# Substitutions in a minibinder against bacterial aspartate 1-decarboxylase

Target, aspartate 1-decarboxylase: MLHQMMKAKLHRATISAADLNYEGSLTIDTDLLKASGIRPYERIYVYNVNNGERFETYAIEGEAGSGAIQLNGAAARKGMIGDFLIIVTYALCSDDEVDEHRPNVVLLNPDNTIKEIVK

Starting minibinder: GAEALMKQLKNVYAYTEELKERVENGIKIGLETRVEGLKGVRKRARRIVKRHPENEEMQKVFKELKALLKETIELIKEKLQ

In silico complex, binder last:
């Protein structure tokens, strides 16, 4: 039996920009992708703390160290600058894996620098 | 590079103007947390500009953005009273 388990979370990422004229995606600073283990083009689930919107899209790379969190395309209607997002990915774990599975959780400061990596 | 970061700064300015207009028109949801988020946006923008200290246009755009963010934050605080 396979269980869908949380794999990675970027907690309270601040929306820094939006572009209605780009392909639907979420641009994420490459340093944040590396820290969380989220891969470019991986499906992500996004929850907007400020307005309660929930949507899914895929991650694309932003400039490393820039703190970029940009809503692209239709996703740009799902939030405003300064909103906080929770960005989550999931993995399929077998019965043998579930008890040892631990998610990669990254807590962010409002400027999108890393506050803490939860172990 | 610098040109892409300049485009990002101008995008931040434009979307901050949109936010300010919506606050003026009575948006209420999530206002308290927006001050924290906007301070984060300002700090991020400052970090970008510091990476290119000789770029005078970037300094000009940031100065304008900083003023807009200050105005927007003050407006939000007024609406929360």
């Amino acid at each position: 039996m396979l269980h869908q388990m949380m794999k990675a979370k970027l907690h309270r990422a601040t929306i820094s920009a939006a572009d209605l004229n780009y392909e639907g995606s979420l641009t994420i600073d490459t340093d944040l992708l590396k820290a969380s283990g989220i891969r470019p083009y991986e499906r992500i689930y996004v929850y907007n703390v400020n307005n309660g919107e929930r949507f899914e899209t895929y991650a694309i790379e932003g400039e490393a160290g820039s703190g970029a969190i940009q809503l692209n395309g239709a996703a740009a209607r799902k939030g405003m600058i300064g909103d906080f997002l929770i960005i989550v990915t999931y993995a399929l774990c077998s019965d043998d894996e579930v008890d040892e599975h631990r998610p990669n959780v990254v807590l962010l400061n409002p400027d999108n620098t890393i506050k803490e990596i939860v172990k | 590079g610098a040109e892409a970061l300049m485009k990002q700064l101008k995008n931040v300015y434009a979307y901050t103007e949109e936010l300010k207009e919506r606050v003026e028109n009575g948006i209420k949801i999530g206002l308290e947390t927006r001050v924290e988020g906007l301070k984060g946006v300002r700090k991020r923008a400052r970090r970008i500009v510091k990476r290119h200290p000789e770029n005078e246009e970037m300094q000009k755009v940031f100065k304008e953005l900083k003023a807009l963010l200050k105005e927007t934050i003050e407006l939000i605080k007024e609406k929360l009273q």

All structures here were modelled, and every effect on binding was predicted from them rather than measured.

## Step 1: R22K and L38F

Binder R22 in helix 1 lay against target M80, and L38 in helix 2 against target I81. The variant ranked worse than the starting design, which remained the parent. K22 kept its contact, but F38 only grazed target I81. Binder L19 also lost target I81, and G30 lost its backbone hydrogen bond to target N50. The ring may have fitted poorly, although neither substitution was isolated here.

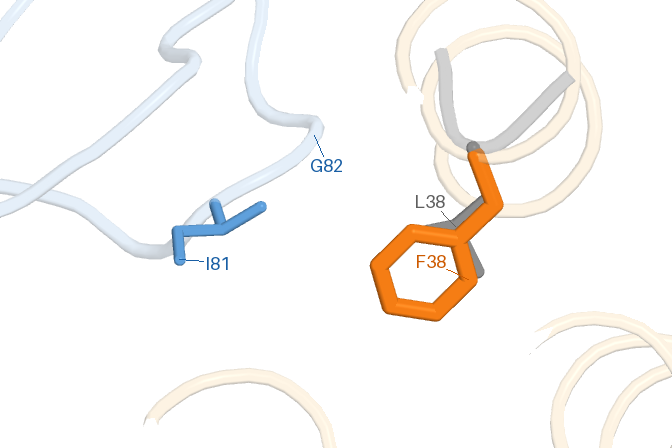
L38F beside target I81 and G82, with the old side chain gray, the new one orange and target residues blue. Only one of the repeated predictions is pictured each time, with dashes for its possible hydrogen bonds; a bond that most other predictions lack is treated as absent in the text.

## Step 2: R34H

In helix 2, binder R34 formed a salt bridge with target D83. With histidine there, the design was predicted to bind worse. H34 touched target M80 and hydrogen-bonded to D83, but a shorter, mostly neutral side chain probably could not replace the charge pairing.

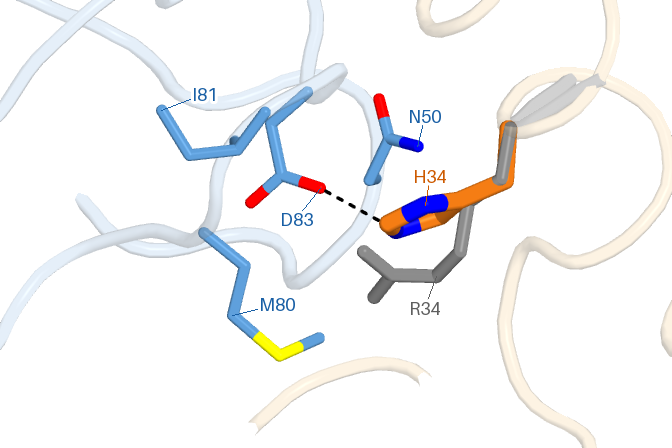
R34H with target N50, M80, I81 and D83.

## Step 3: G37A

Binder G37 in helix 2 lightly brushed target T14, G82, F84 and P110. Alanine ranked far worse. The variant could not be placed reliably on the target, so its contacts are unknown. The helix plausibly passes too close to the target here to accommodate even a methyl group.

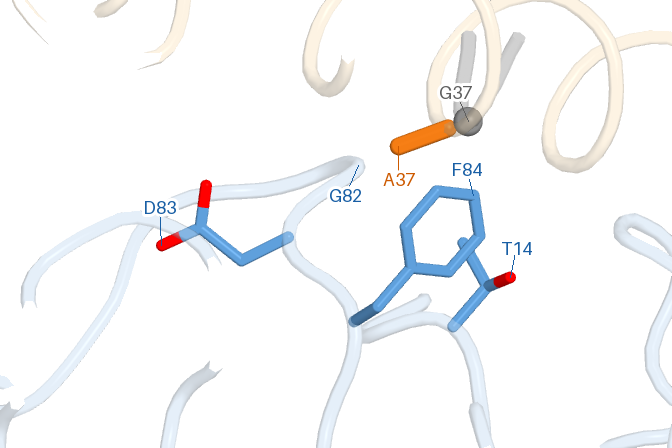
G37A laid onto the parent's pose, with target T14, G82, D83 and F84.

## Step 4: L19V and R51Q

Binder L19 in helix 1 covered target M80 and I81, while R51 in helix 2 paired with target E63. The result was a poorer predicted binder. V19 reached only target M80, and Q51 merely skimmed target G65. Either the smaller hydrophobic contact or the missing salt bridge could account for the drop.

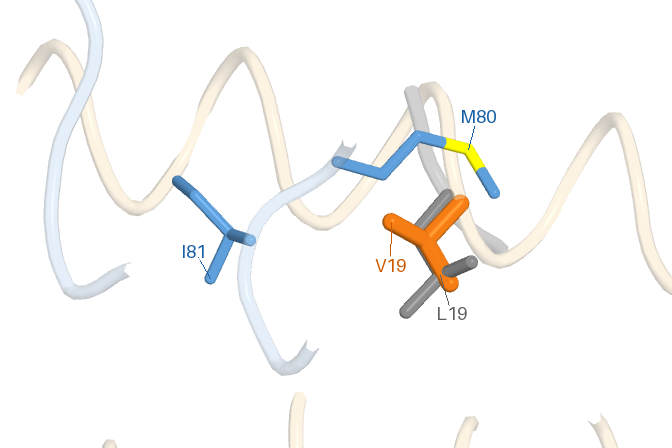
L19V next to target M80 and I81.

## Step 5: K43Y

Binder K43 in helix 2 rested against target D111 and formed a salt bridge with it. Predicted binding was far worse with tyrosine. Y43 kept the packing without the charge pairing, which suggests that a bulky neutral ring suits this acidic loop less well than a flexible, positive side chain.

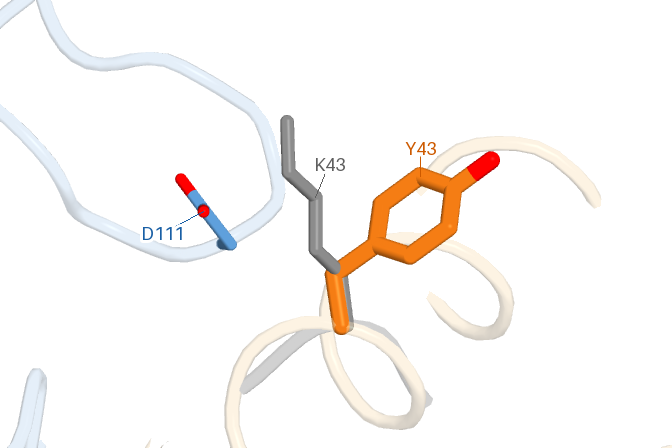
K43Y beside target D111.

## Step 6: Y15S

The ring of binder Y15, in helix 1, sat against target A18 and I81. The serine variant ranked far better and became the parent.

S15 touched target A17 and I81 and hydrogen-bonded to the A18 backbone. Further hydrogen bonds appeared from the binder's G1 backbone to target E63, from N11 to target Q70, and from R34 to the target I81 backbone. Binder V12 lost its packing on target I81, and R51 its salt bridge to target E63. Removing the rigid ring probably let helix 1 settle into a position with more polar partners.

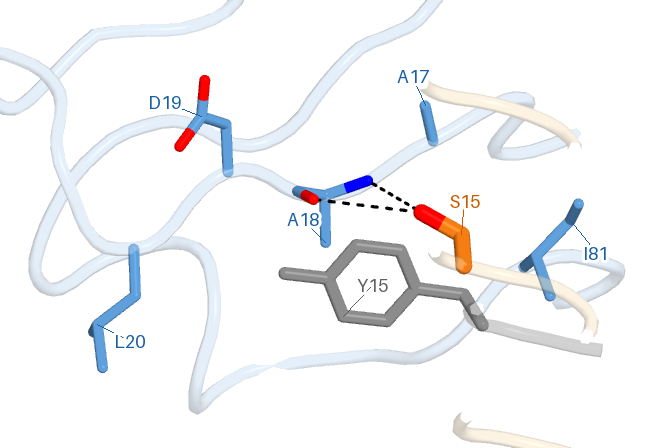
Y15S among target A17, A18, D19, L20 and I81.

## Step 7: L19G and L38I

Binder L19 and L38 met target I81 from separate helices, with L19 also contacting target M80. Together the substitutions gave a far poorer predicted binder, with no dependable bound arrangement. Glycine removes a hydrophobic side chain and tends to destabilize helices, while isoleucine branches closer to the backbone. Either could have disturbed this patch.

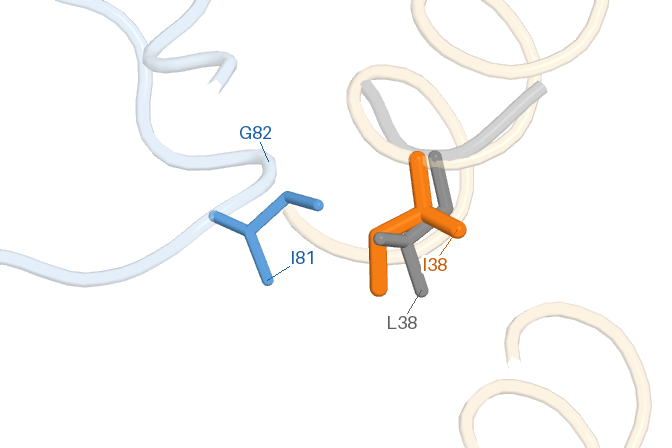
L38I near target I81 and G82.

## Step 8: L5R

Early in helix 1, binder L5 leaned on target E63 and S66. Arginine ranked worse. R5 gained a salt bridge to target E63, but the hydrogen bonds from binder G1 to that glutamate and from R34 to target I81 disappeared. The new charge pair apparently did not repay the contacts it displaced.

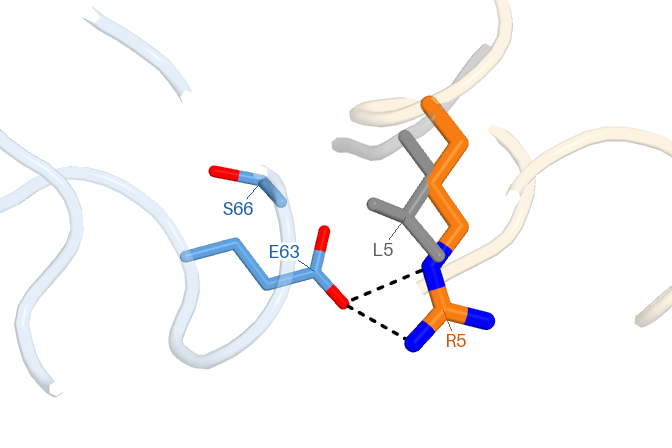
L5R with target E63 and S66.

## Step 9: V12F and I48W

Binder V12 in helix 1 made only glancing contact with target S16, A17 and I81, and I48 in helix 2 lay against target S66. This variant was predicted to bind far worse.

F12 packed against target I81, while W48 contacted target S66 and hydrogen-bonded to its backbone. Binder V41 also reached target S16, and R44 paired with target D29. These added contacts do not explain the result, though two large rings may have strained the fit.

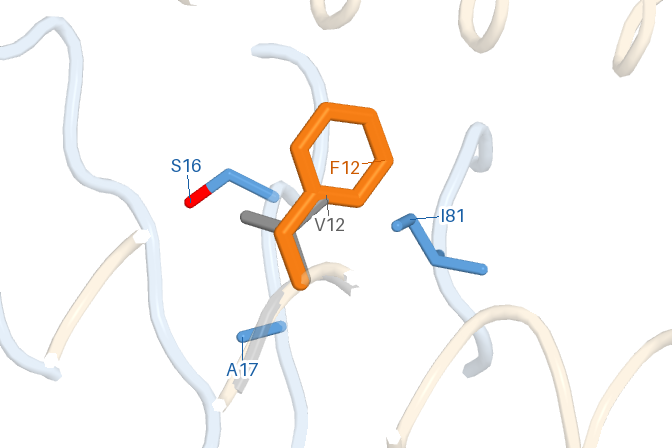
V12F beside target S16, A17 and I81.

## Step 10: T16W and V41S

Target I81 was grazed by binder T16 in helix 1 and more firmly contacted by V41 in helix 2. The pair of substitutions ranked far worse, and the modelled placement was too uncertain to interpret. Crowding by tryptophan and loss of hydrophobic contact with serine are both possible causes.

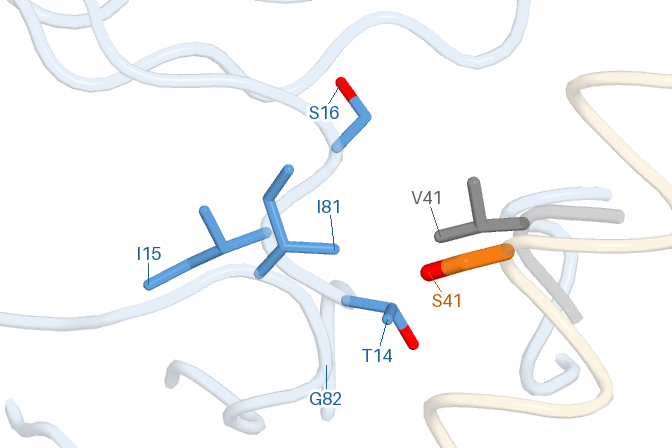
V41S with target T14, I15, S16, I81 and G82.

## Step 11: R22V

Binder R22 still lay against target M80. Valine made the design a poorer predicted binder. V22 retained the contact and binder E18 joined it, so the contacts offer no clear explanation.

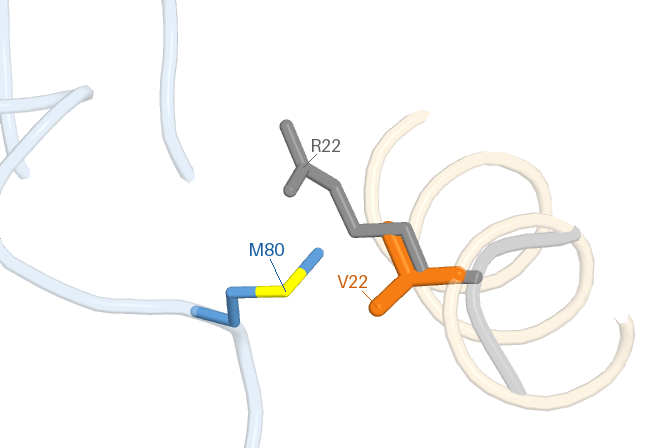
R22V next to target M80.

## Step 12: R44M

From helix 2, binder R44 hydrogen-bonded to the backbones of target G65, D111 and N112 and touched S66 and G67. The methionine variant was predicted to bind better and was carried forward with Y15S.

M44 gave up those bonds and nestled against target S16 and G67, while binder R51 gained a hydrogen bond to the target A64 backbone. Methionine may fill this space without the cost of stripping water from a charged group.

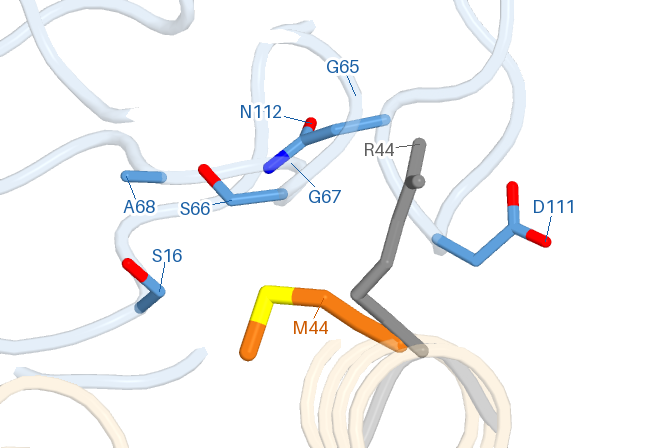
R44M among target S16, G65, S66, G67, A68, D111 and N112.

## Step 13: G1E and S15W

The backbone of the binder's N-terminal G1 hydrogen-bonded to target E63. Binder S15 touched target A17 and I81 and bonded to the A18 backbone. The combination ranked worse. E1 put a negative charge against target E63, and W15 kept the backbone bond but shifted its packing to target A18 and L20. Charge repulsion, ring bulk or both were likely responsible.

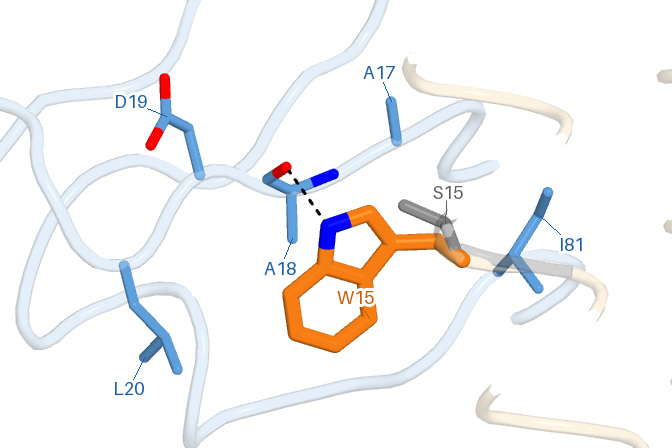
S15W with target A17, A18, D19, L20 and I81.

## Step 14: A4K and R34W

Binder A4 in helix 1 touched target E63. Binder R34 paired with target D83, lay on G82 and bonded to the I81 backbone. A far poorer predicted binder resulted. K4 hardly reached target E63, and W34 contacted target M80 and G82 with only a hydrogen bond to D83. The lost salt bridge echoed step 2, although A4K may have contributed.

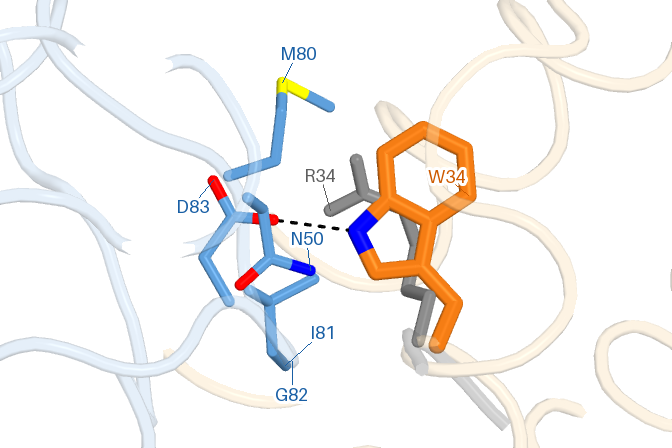
R34W beside target N50, M80, I81, G82 and D83.

## Step 15: V12T and R34K

Binder V12 sat loosely by target S16, A17 and I81, while R34 engaged target I81, G82 and D83. This variant ranked better, and both substitutions entered the parent.

T12 hydrogen-bonded to the target S16 backbone, and K34 preserved all of arginine's contacts, including the salt bridge. Binder M44 additionally reached target D111 and N112, while A4 left target E63. Threonine plausibly helped by supplying a hydroxyl at about valine's size, but its share cannot be separated from lysine's.

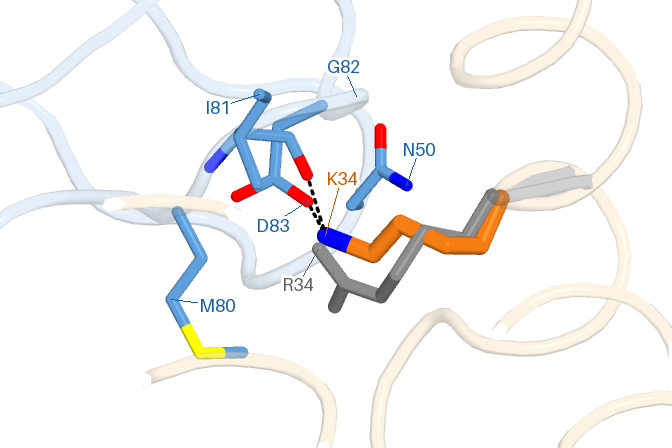
R34K with target N50, M80, I81, G82 and D83.

## Step 16: L38F

Binder L38, still against target I81, was now substituted alone. The design was predicted to bind far worse. F38 only skimmed target I81 and G82. Binder G1 and L5 lost target E63, and Q8 lost its bond to the target S66 backbone. Meanwhile, binder M44 reached target T14, and R47 bonded to the target G65 and S66 backbones. Such distant changes suggest that the ring shifted the whole binder.

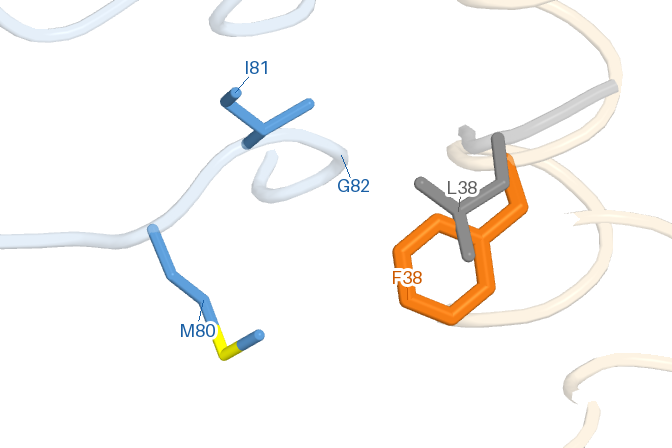
L38F near target M80, I81 and G82.

## Step 17: V41I and M44Y

In helix 2, binder V41 touched target I81, and M44 lay among target S16, G67, D111 and N112. The variant ranked about the same, so the parent was kept. I41 added target T14 and S16, while Y44 added target S66 and A68 but left N112. Binder R22 picked up target M80. These gains may have been offset by binder Q8 losing target A68 and its bond to the S66 backbone.

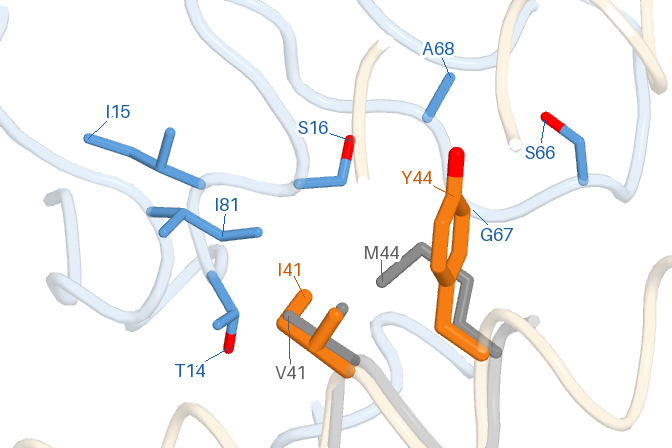
M44Y and V41I with target T14, I15, S16, S66, G67, A68 and I81.

## Step 18: S15R and R51H

Binder S15 and R51 hydrogen-bonded to the target backbone at A18 and A64, respectively. Predicted binding was essentially unchanged, and neither substitution was retained. R15 preserved its bond and touched target A18 and I81, whereas H51 had no consistent partner. Binder N11 moved from target Q70 to A17 and A18, T12 gained target I81, and Q8 lost a bond to target S66. Position 15 apparently can accommodate a long side chain if it is flexible.

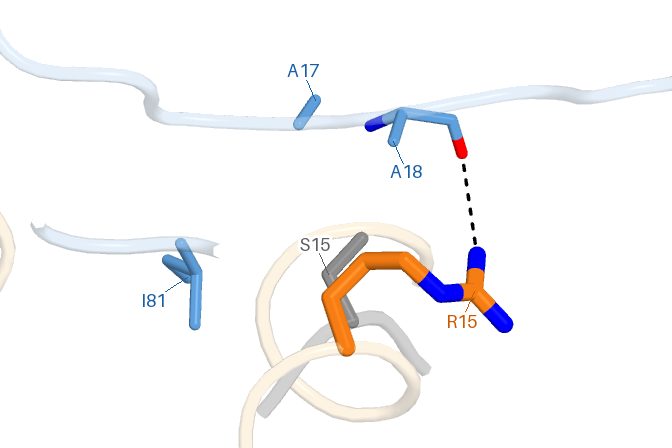
S15R beside target A17, A18 and I81.

## The best design and what the target wants

The best design carried V12T, Y15S, R34K and R44M. It ranked far better than the start and had a confidently predicted interface.

Final sequence: GAEALMKQLKNTYASTEELKERVENGIKIGLETKVEGLKGVRKMARRIVKRHPENEEMQKVFKELKALLKETIELIKEKLQ

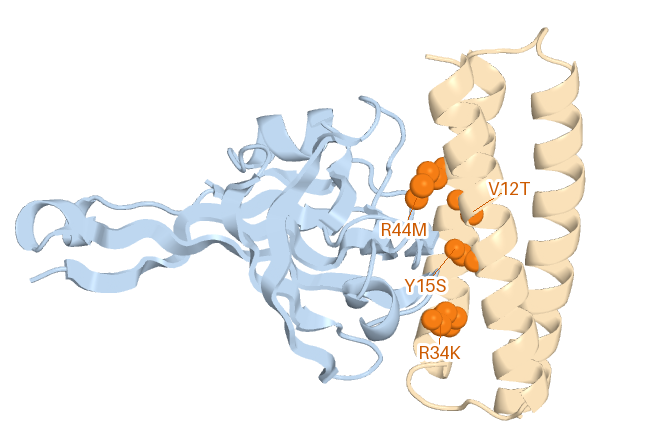
The final complex, with the target pale blue, the binder pale orange and side chains that differ from the start as orange spheres.

The predictions favor aliphatic side chains around target M80 and I81, supplied by binder L19, L38 and V41, with glycine at 37 where helix 2 approaches the target. Along helix 1, they favor hydrogen bond donors facing the target backbone at S16 and A18: serine at binder position 15 and, less certainly, threonine at 12. Arginine was preferred to valine at 22.

They also favor a positive residue at binder position 34 for target D83, lysine at 43 beside target D111, and uncharged methionine over arginine at 44. Binder T33, E36 and R47 engaged target N50, R12 and D111, respectively, in both the first and final models, but were never varied.

The clearest things to avoid are alanine at binder position 37, phenylalanine at 38, tyrosine at 15 or 43, and loss of the charge at 34. Extra contacts alone did not ensure better predicted binding, particularly when existing hydrogen bonds were lost in exchange.